The target is flavodoxin.

Target sequence: MSETIILYSSRYGAARQYAHMAAEELGRGARDVKDVRSAASGDIMKADCIILCGGIYAGGLSGVSWMRKNSAALAGKKVVLFAVGASPWDEKAVEQLRERNLKGLPGNVVLFYGRGAWDESAMSFKDRTLCRMLQKAVAKKDPASCEPWETALLEASGRSCSWIDKKYLEPVYEYLATP

Starting minibinder sequence: SIEKFKEMLKEIAKAFDENDEEKFVSLVAEFDEAYKKEKDPEIQEEAMDMLEKLLLKLGLIKVIQV

Modelled complex:
Amino acid sequence: MSETIILYSSRYGAARQYAHMAAEELGRGARDVKDVRSAASGDIMKADCIILCGGIYAGGLSGVSWMRKNSAALAGKKVVLFAVGASPWDEKAVEQLRERNLKGLPGNVVLFYGRGAWDESAMSFKDRTLCRMLQKAVAKKDPASCEPWETALLEASGRSCSWIDKKYLEPVYEYLATP
Amino acid sequence: SIEKFKEMLKEIAKAFDENDEEKFVSLVAEFDEAYKKEKDPEIQEEAMDMLEKLLLKLGLIKVIQV
Repeated sequence: MSETIILYSSRYGAARQYAHMAAEELGRGARDVKDVRSAASGDIMKADCIILCGGIYAGGLSGVSWMRKNSAALAGKKVVLFAVGASPWDEKAVEQLRERNLKGLPGNVVLFYGRGAWDESAMSFKDRTLCRMLQKAVAKKDPASCEPWETALLEASGRSCSWIDKKYLEPVYEYLATP
Repeated sequence: SIEKFKEMLKEIAKAFDENDEEKFVSLVAEFDEAYKKEKDPEIQEEAMDMLEKLLLKLGLIKVIQV
């Protein structure tokens, strides 16, 4: 069977939770990218497939810099970047994530999206400051002009929510099963 | 001191373009601290309006994950 390495880069836990779900499904373990000293040798270099679950923070995807730094270890593999964010799925927004976050990565990296969680009380001061400013800016917009993520941001204000669901990993498993 | 805020916004935009999320979030927090210390209410209001417009322009890209 193919060797699959499952990694995560998670600030608040939702991406880590998706990584552990995938690890359980595939009969593997999950590992924080910060605990990977070198991808140039060892089990990562030998793997057939790599899954990195990363949280979305301020437009960036946690773990992409690790992939850029270790791009030689990604070559010749099926490489999945599983992006986790609090917004409902929106085709336009996901394509923008691909354009922004796959830039400069090897062409074999494929991005998937799963809905994560939202808890303002668990956020760091800096993260909550950003969220509050975005909510305030969006609140000034004409509601008819709001995109789905903007509407979701206003609706999530002051709440604790989780939309984590194994279903978002199904397309990943289908992709890994292809030749 | 509106020029100070404009310089900070350039750095915020640069961090976003470089996909440096930790620097981006930190620079926004620094902006907020400077905003709170600003005593001229017209400058304070203009600074925040500029930041909000920048964040809306950039905000297609995300929600912080918890």

Every structure and binding effect here is a computed estimate that only experiment could confirm.

How would L55→W change the binder's interaction with the target? It is predicted to weaken it. In the binder's third helix, L55 rests against target L130, M133 and L134. The tryptophan design has no reliable modelled placement, so we can only infer that the ring is too bulky for this patch. The starting design remains the incumbent, our best so far.

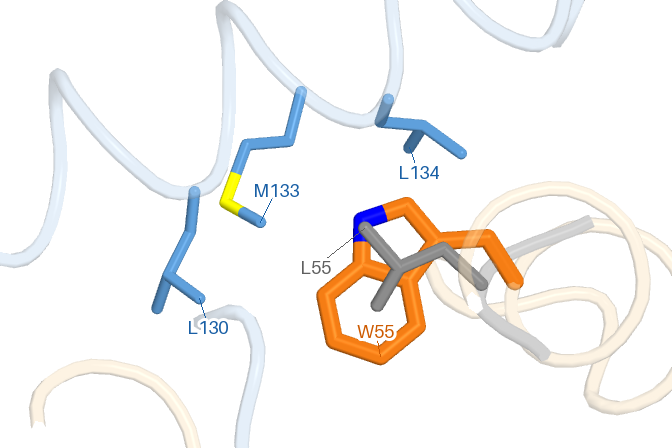
Binder L55→W beside target L130, M133 and L134, with the old side chain gray, the new one orange and target residues blue. Here and below, any dashes link polar atoms that lie close in one sampled model; the discussion ignores those that don't recur across predictions.

Suppose the incumbent acquires D32→L: which way does binding move? Downward, the prediction says. Binder D32, in the second helix, lies against target T129 and M133. Leucine might seem a natural partner for methionine, but this design cannot be positioned with confidence, and the cause of the loss stays open. We keep D32.

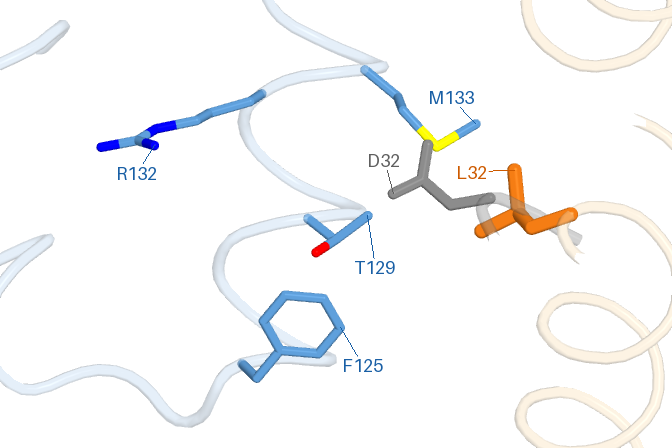
Binder D32→L with target F125, T129, R132 and M133.

Is a design with both F16→Y and L51→V a tighter or a looser binder than the incumbent? Looser, as computed. Binder F16, in the first helix, touches target R100 and hydrogen-bonds to it through its own backbone, while binder L51, in the third, meets target M133. The new contacts are uncertain, and we cannot divide the blame between the substitutions. Neither is kept.

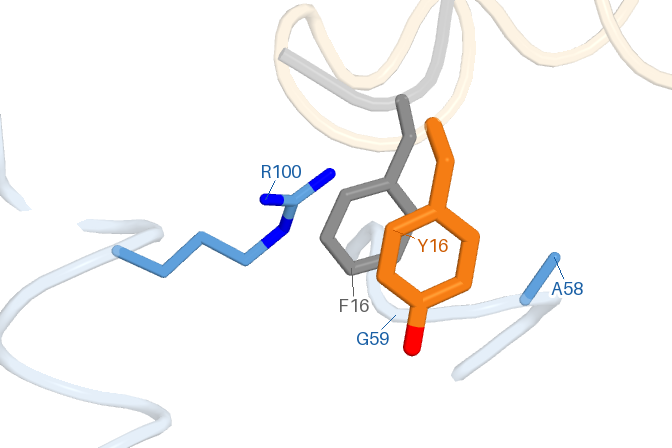
Binder F16→Y, laid onto the earlier design's pose, with target A58, G59 and R100.

Should we expect L55→R to enhance affinity or reduce it? Expect a large reduction. Arginine brings a charge to where the binder's leucine meets target L130, M133 and L134, and no dependable pose emerges. Since tryptophan also fares poorly, this nonpolar patch probably prefers a hydrophobic side chain of moderate size. L55 stays.

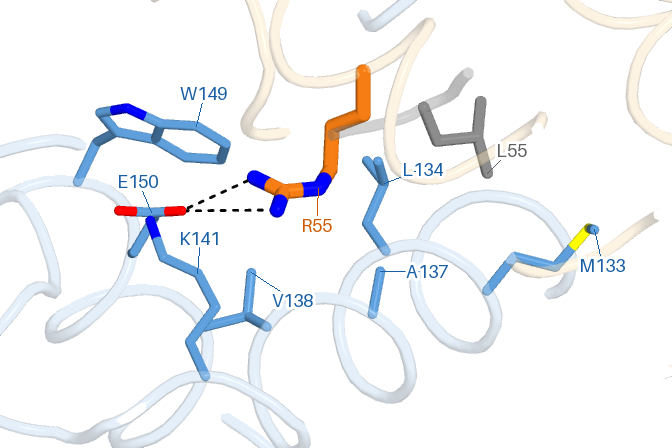
Binder L55→R with target residues including M133, L134, A137 and V138.

Can you tell me whether binding gets worse or better with E21→S? Far better, by prediction. Binder E21, in the second helix, leans on target Y57. Serine preserves that contact and adds a hydrogen bond to the Y57 backbone, which suggests that a short polar side chain suits this close approach. At the binder's tail, Q65 loses contact with target G116 and V66 with target M123, yet this design becomes the incumbent.

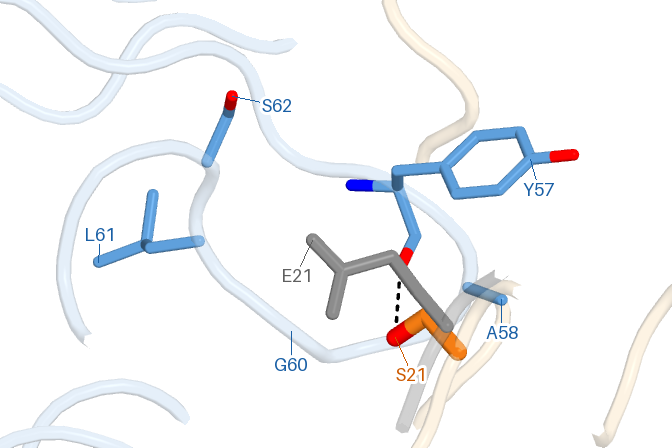
Binder E21→S with target Y57, A58, G60, L61 and S62.

What would F24→W do to the interaction? It would likely leave predicted binding about the same. Binder F24, in the second helix, sits against target A58 and L130. Tryptophan holds on to both and hydrogen-bonds to the A58 backbone, while binder V25 also reaches L130. The added contacts bring no clear benefit, so the incumbent keeps F24.

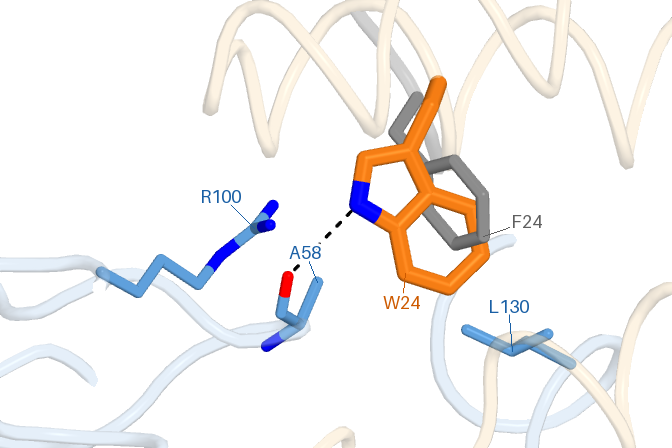
Binder F24→W with target A58, R100 and L130.

If the incumbent takes on I61→P and V66→Q, where does binding go? Probably nowhere, as the estimate stays about flat. In the binder's tail, I61 only grazes target A58, G59 and W149, whereas proline settles against W149. Binder V66 touches target Y12 and A117, pairing backbones with the latter. Glutamine instead makes backbone hydrogen bonds to target S10, Y12 and G13 and touches G55, while binder L60 gains target A58. Gains and losses may cancel, and neither substitution is carried forward.

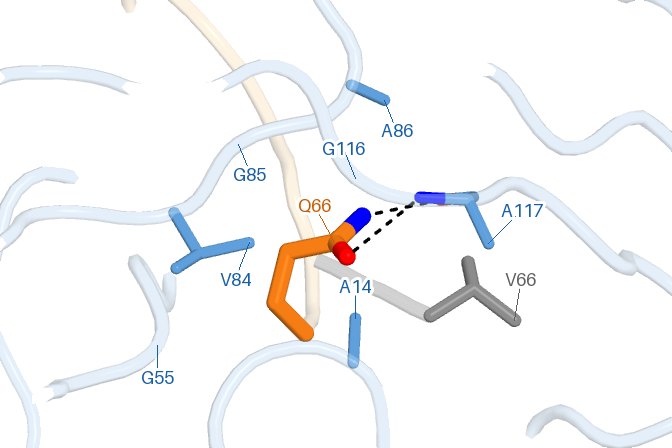
Binder V66→Q with target residues including A14, G55, G116 and A117.

Relative to the incumbent, does the I64→W design bind more tightly or more loosely? Neither, for its modelled affinity is about the same. Binder I64, in the tail, contacts target Y57, L130 and C131, while tryptophan lies against target W118 instead. This looks like an even exchange of one packing surface for another, and I64 remains.

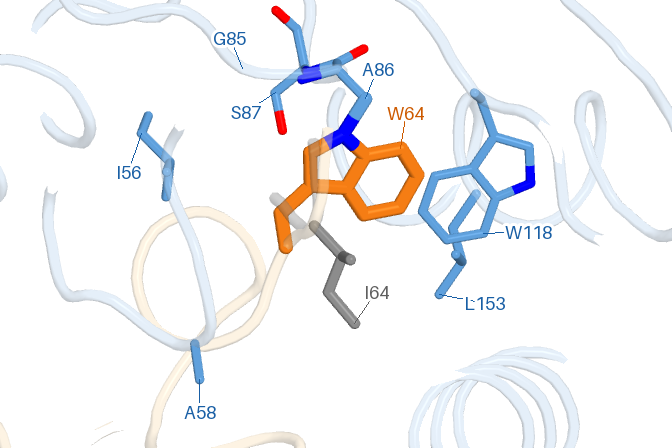
Binder I64→W with target residues including I56, A58, W118 and L153.

Is K62→G expected to raise affinity or lower it? It is expected to raise it. Binder K62 hardly reaches target Q96, whereas glycine makes a backbone hydrogen bond to target S87. Nearby, binder L60 gains target A58 and L134, and binder V66 regains target M123, although binder I64 leaves target L130. Glycine's flexibility may let the tail settle more comfortably. This design, carrying S21 and G62, is the new incumbent.

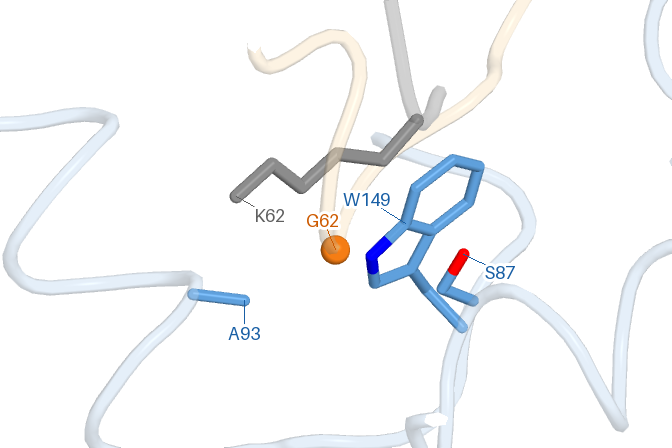
Binder K62→G, with the old binder laid onto the new pose, beside target S87, A93 and W149.

Would you say binding gets worse or better with L51→A and E52→Q together? Better, according to the computation. In the binder's third helix, alanine gives up most of L51's contact with target M133, and binder L55 picks up a contact with that methionine. Binder Q52 rests on target A137 as the glutamate does, but replaces the salt bridge to target K140 with a hydrogen bond. The helix may sit more favorably, though we cannot credit either substitution alone. Both join the incumbent.

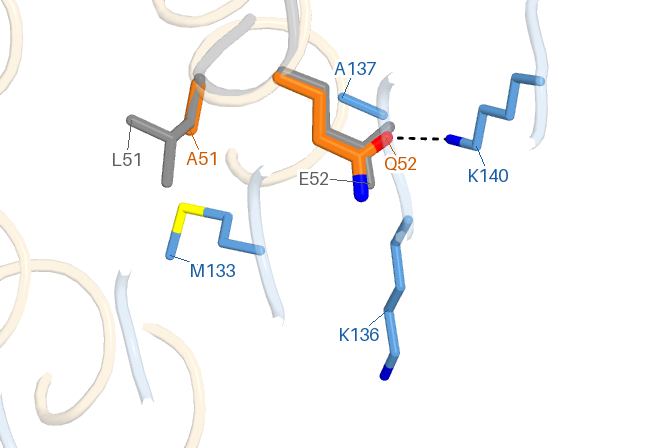
Binder E52→Q and L51→A with target M133, K136, A137 and K140.

How would F24→M alter the interaction with the target? Hardly at all, in predicted strength. The binder's phenylalanine contacts target A58 and L130, while methionine merely brushes A58. Binder L60 gains target L130, perhaps in compensation, and binder L55 loses target L134. With tryptophan also tolerated, position 24 seems to accept various large hydrophobic side chains. The incumbent is unchanged.

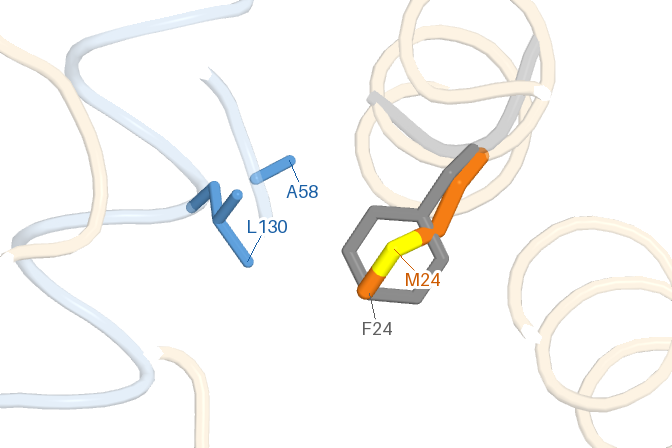
Binder F24→M with target A58 and L130.

Imagine the incumbent with E22→S: in which direction does binding move? Downward, by the computed estimate. Binder E22, in the second helix, forms a salt bridge with target R11. Serine, shorter and uncharged, loses it and only skims target Y57. The missing charge pair is the likely cost, so we retain E22.

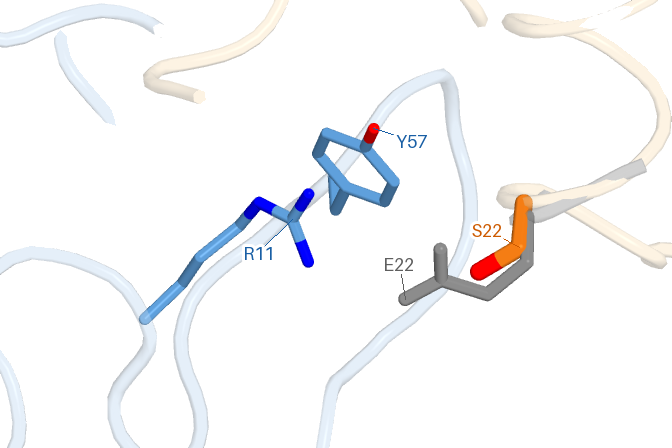
Binder E22→S with target R11 and Y57.

Is the design combining S21→L and L60→F tighter or looser than the incumbent? It is predicted to be far looser. Binder S21 now hydrogen-bonds to the backbone of target Y57 and A58, while leucine, lacking a hydroxyl, simply rests against target Y57 and G60. Binder F60 keeps the leucine's contacts with target A58 and L134, adding packing and a backbone hydrogen bond to target W149. Elsewhere, binder N19 loses its hydrogen bond to target N101, and binder V63 leaves target L130 and C131. Losing the serine is a plausible cause, but the paired change cannot establish it. Neither substitution is kept.

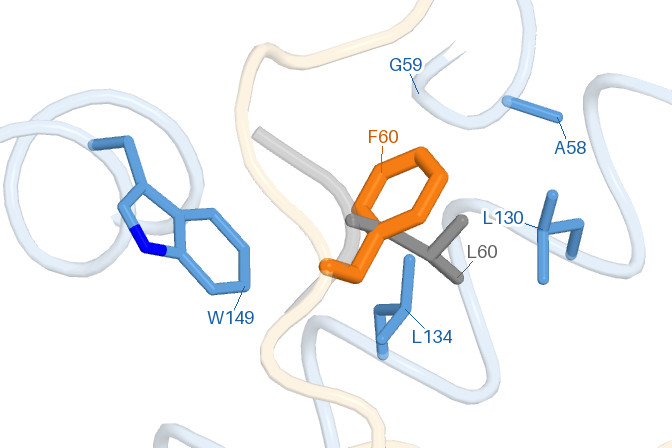
Binder L60→F with target A58, G59, L130, L134 and W149.

Do we expect A29→K to be affinity-enhancing or affinity-reducing? The expectation is a reduction. Binder A29, in the second helix, touches target K126, and lysine reaches target F125 as well. Binder E22 gains a salt bridge to K126, but in the tail V63 replaces I61 against target W149 and loses target L130 and C131. That rearrangement, or placing one lysine beside another, may explain the decline. A29 stays.

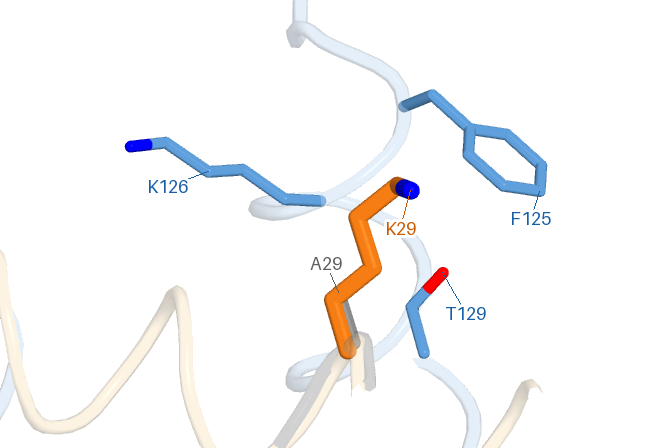
Binder A29→K with target F125, K126 and T129.

Can you say whether V25→E makes binding better or worse? Much worse, as modelled. Binder V25, in the second helix, nestles against target Y57 and K126. Glutamate forms a salt bridge with target R11 but also comes close to the negative charge of target D127. Binder S21 loses its packing with target Y57 and its hydrogen bond to A58, and binder A29 parts from target K126. Repulsion and lost contacts probably outweigh the new bridge, and we keep V25.

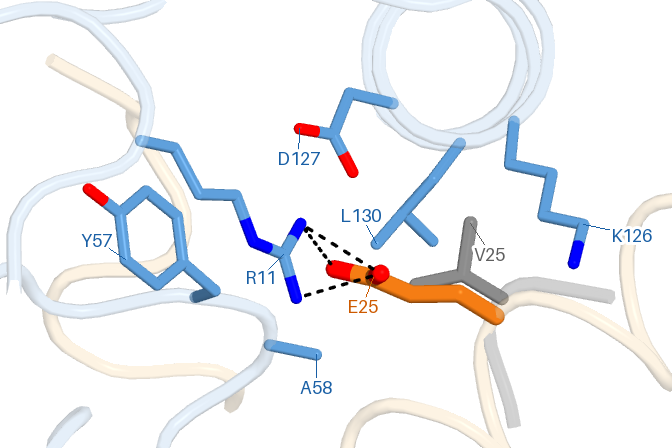
Binder V25→E with target R11, Y57, A58, K126, D127 and L130.

How would L56→F affect the interaction? It is predicted to weaken it greatly. At this position in the binder's third helix, leucine and phenylalanine both contact target A137, V138 and K141, so the local partners do not explain the result. Farther off, binder S21 loses its hydrogen bond to target A58, binder L55 loses target L130, and binder L60 trades target A58 for Q96. The larger ring may nudge the binder out of place. L56 is retained.

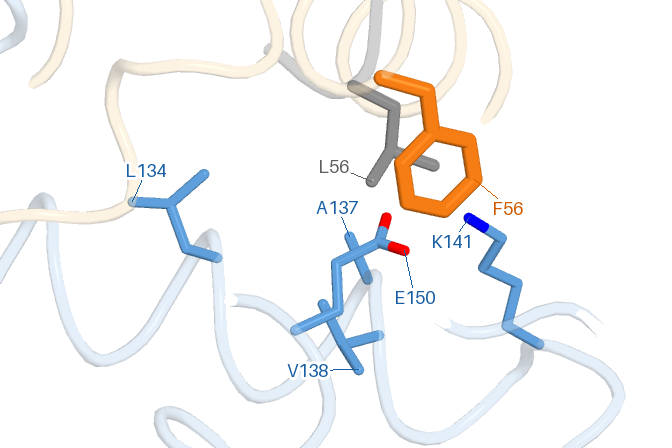
Binder L56→F with target L134, A137, V138, K141 and E150.

The best design overall carries E21→S, L51→A, E52→Q and K62→G, and is predicted to bind far better than the start.

Final sequence: SIEKFKEMLKEIAKAFDENDSEKFVSLVAEFDEAYKKEKDPEIQEEAMDMAQKLLLKLGLIGVIQV

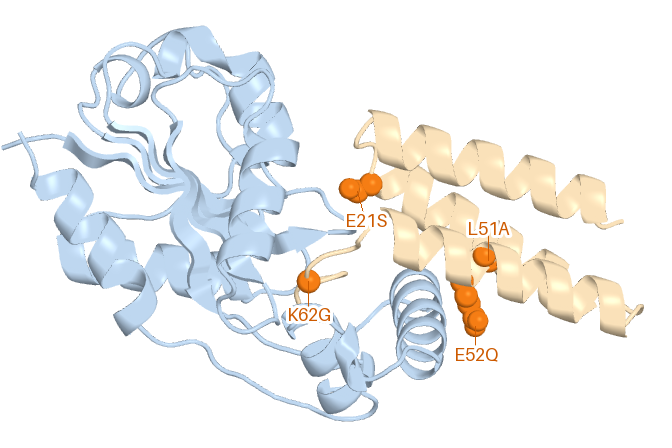
The whole final complex, with the target pale blue, the binder pale orange and the side chains that differ from the start as orange spheres.

What, then, does this flavodoxin want from a binder? Along the target helix bearing L130, M133, L134, A137 and V138, the predictions favor leucines at binder positions 55 and 56, accompanied by the A51 and Q52 pair. On the binder's second helix, they favor a small hydrogen-bonding residue at 21 for the backbone of target Y57 and A58, and an acidic residue at 22 for target R11. Compact nonpolar side chains suit binder positions 25 and 29 beside target K126, while position 24 accepts phenylalanine, tryptophan or methionine.

The binder's tail does better with glycine at 62 and tolerates the substitutions tried at 61, 64 and 66. In the final model, binder V63, Q65 and V66 pair their backbones with target A58, I56 and A117 respectively, and binder F16 and N19 hold target R100.

The predictions argue against tryptophan or arginine at binder position 55, phenylalanine at 56, glutamate at 25, lysine at 29, serine at 22 and leucine at 32. They also disfavor F16→Y with L51→V, and S21→L with L60→F. Above all, they caution against adding bulk or charge for a new contact when it unsettles the contacts already in place.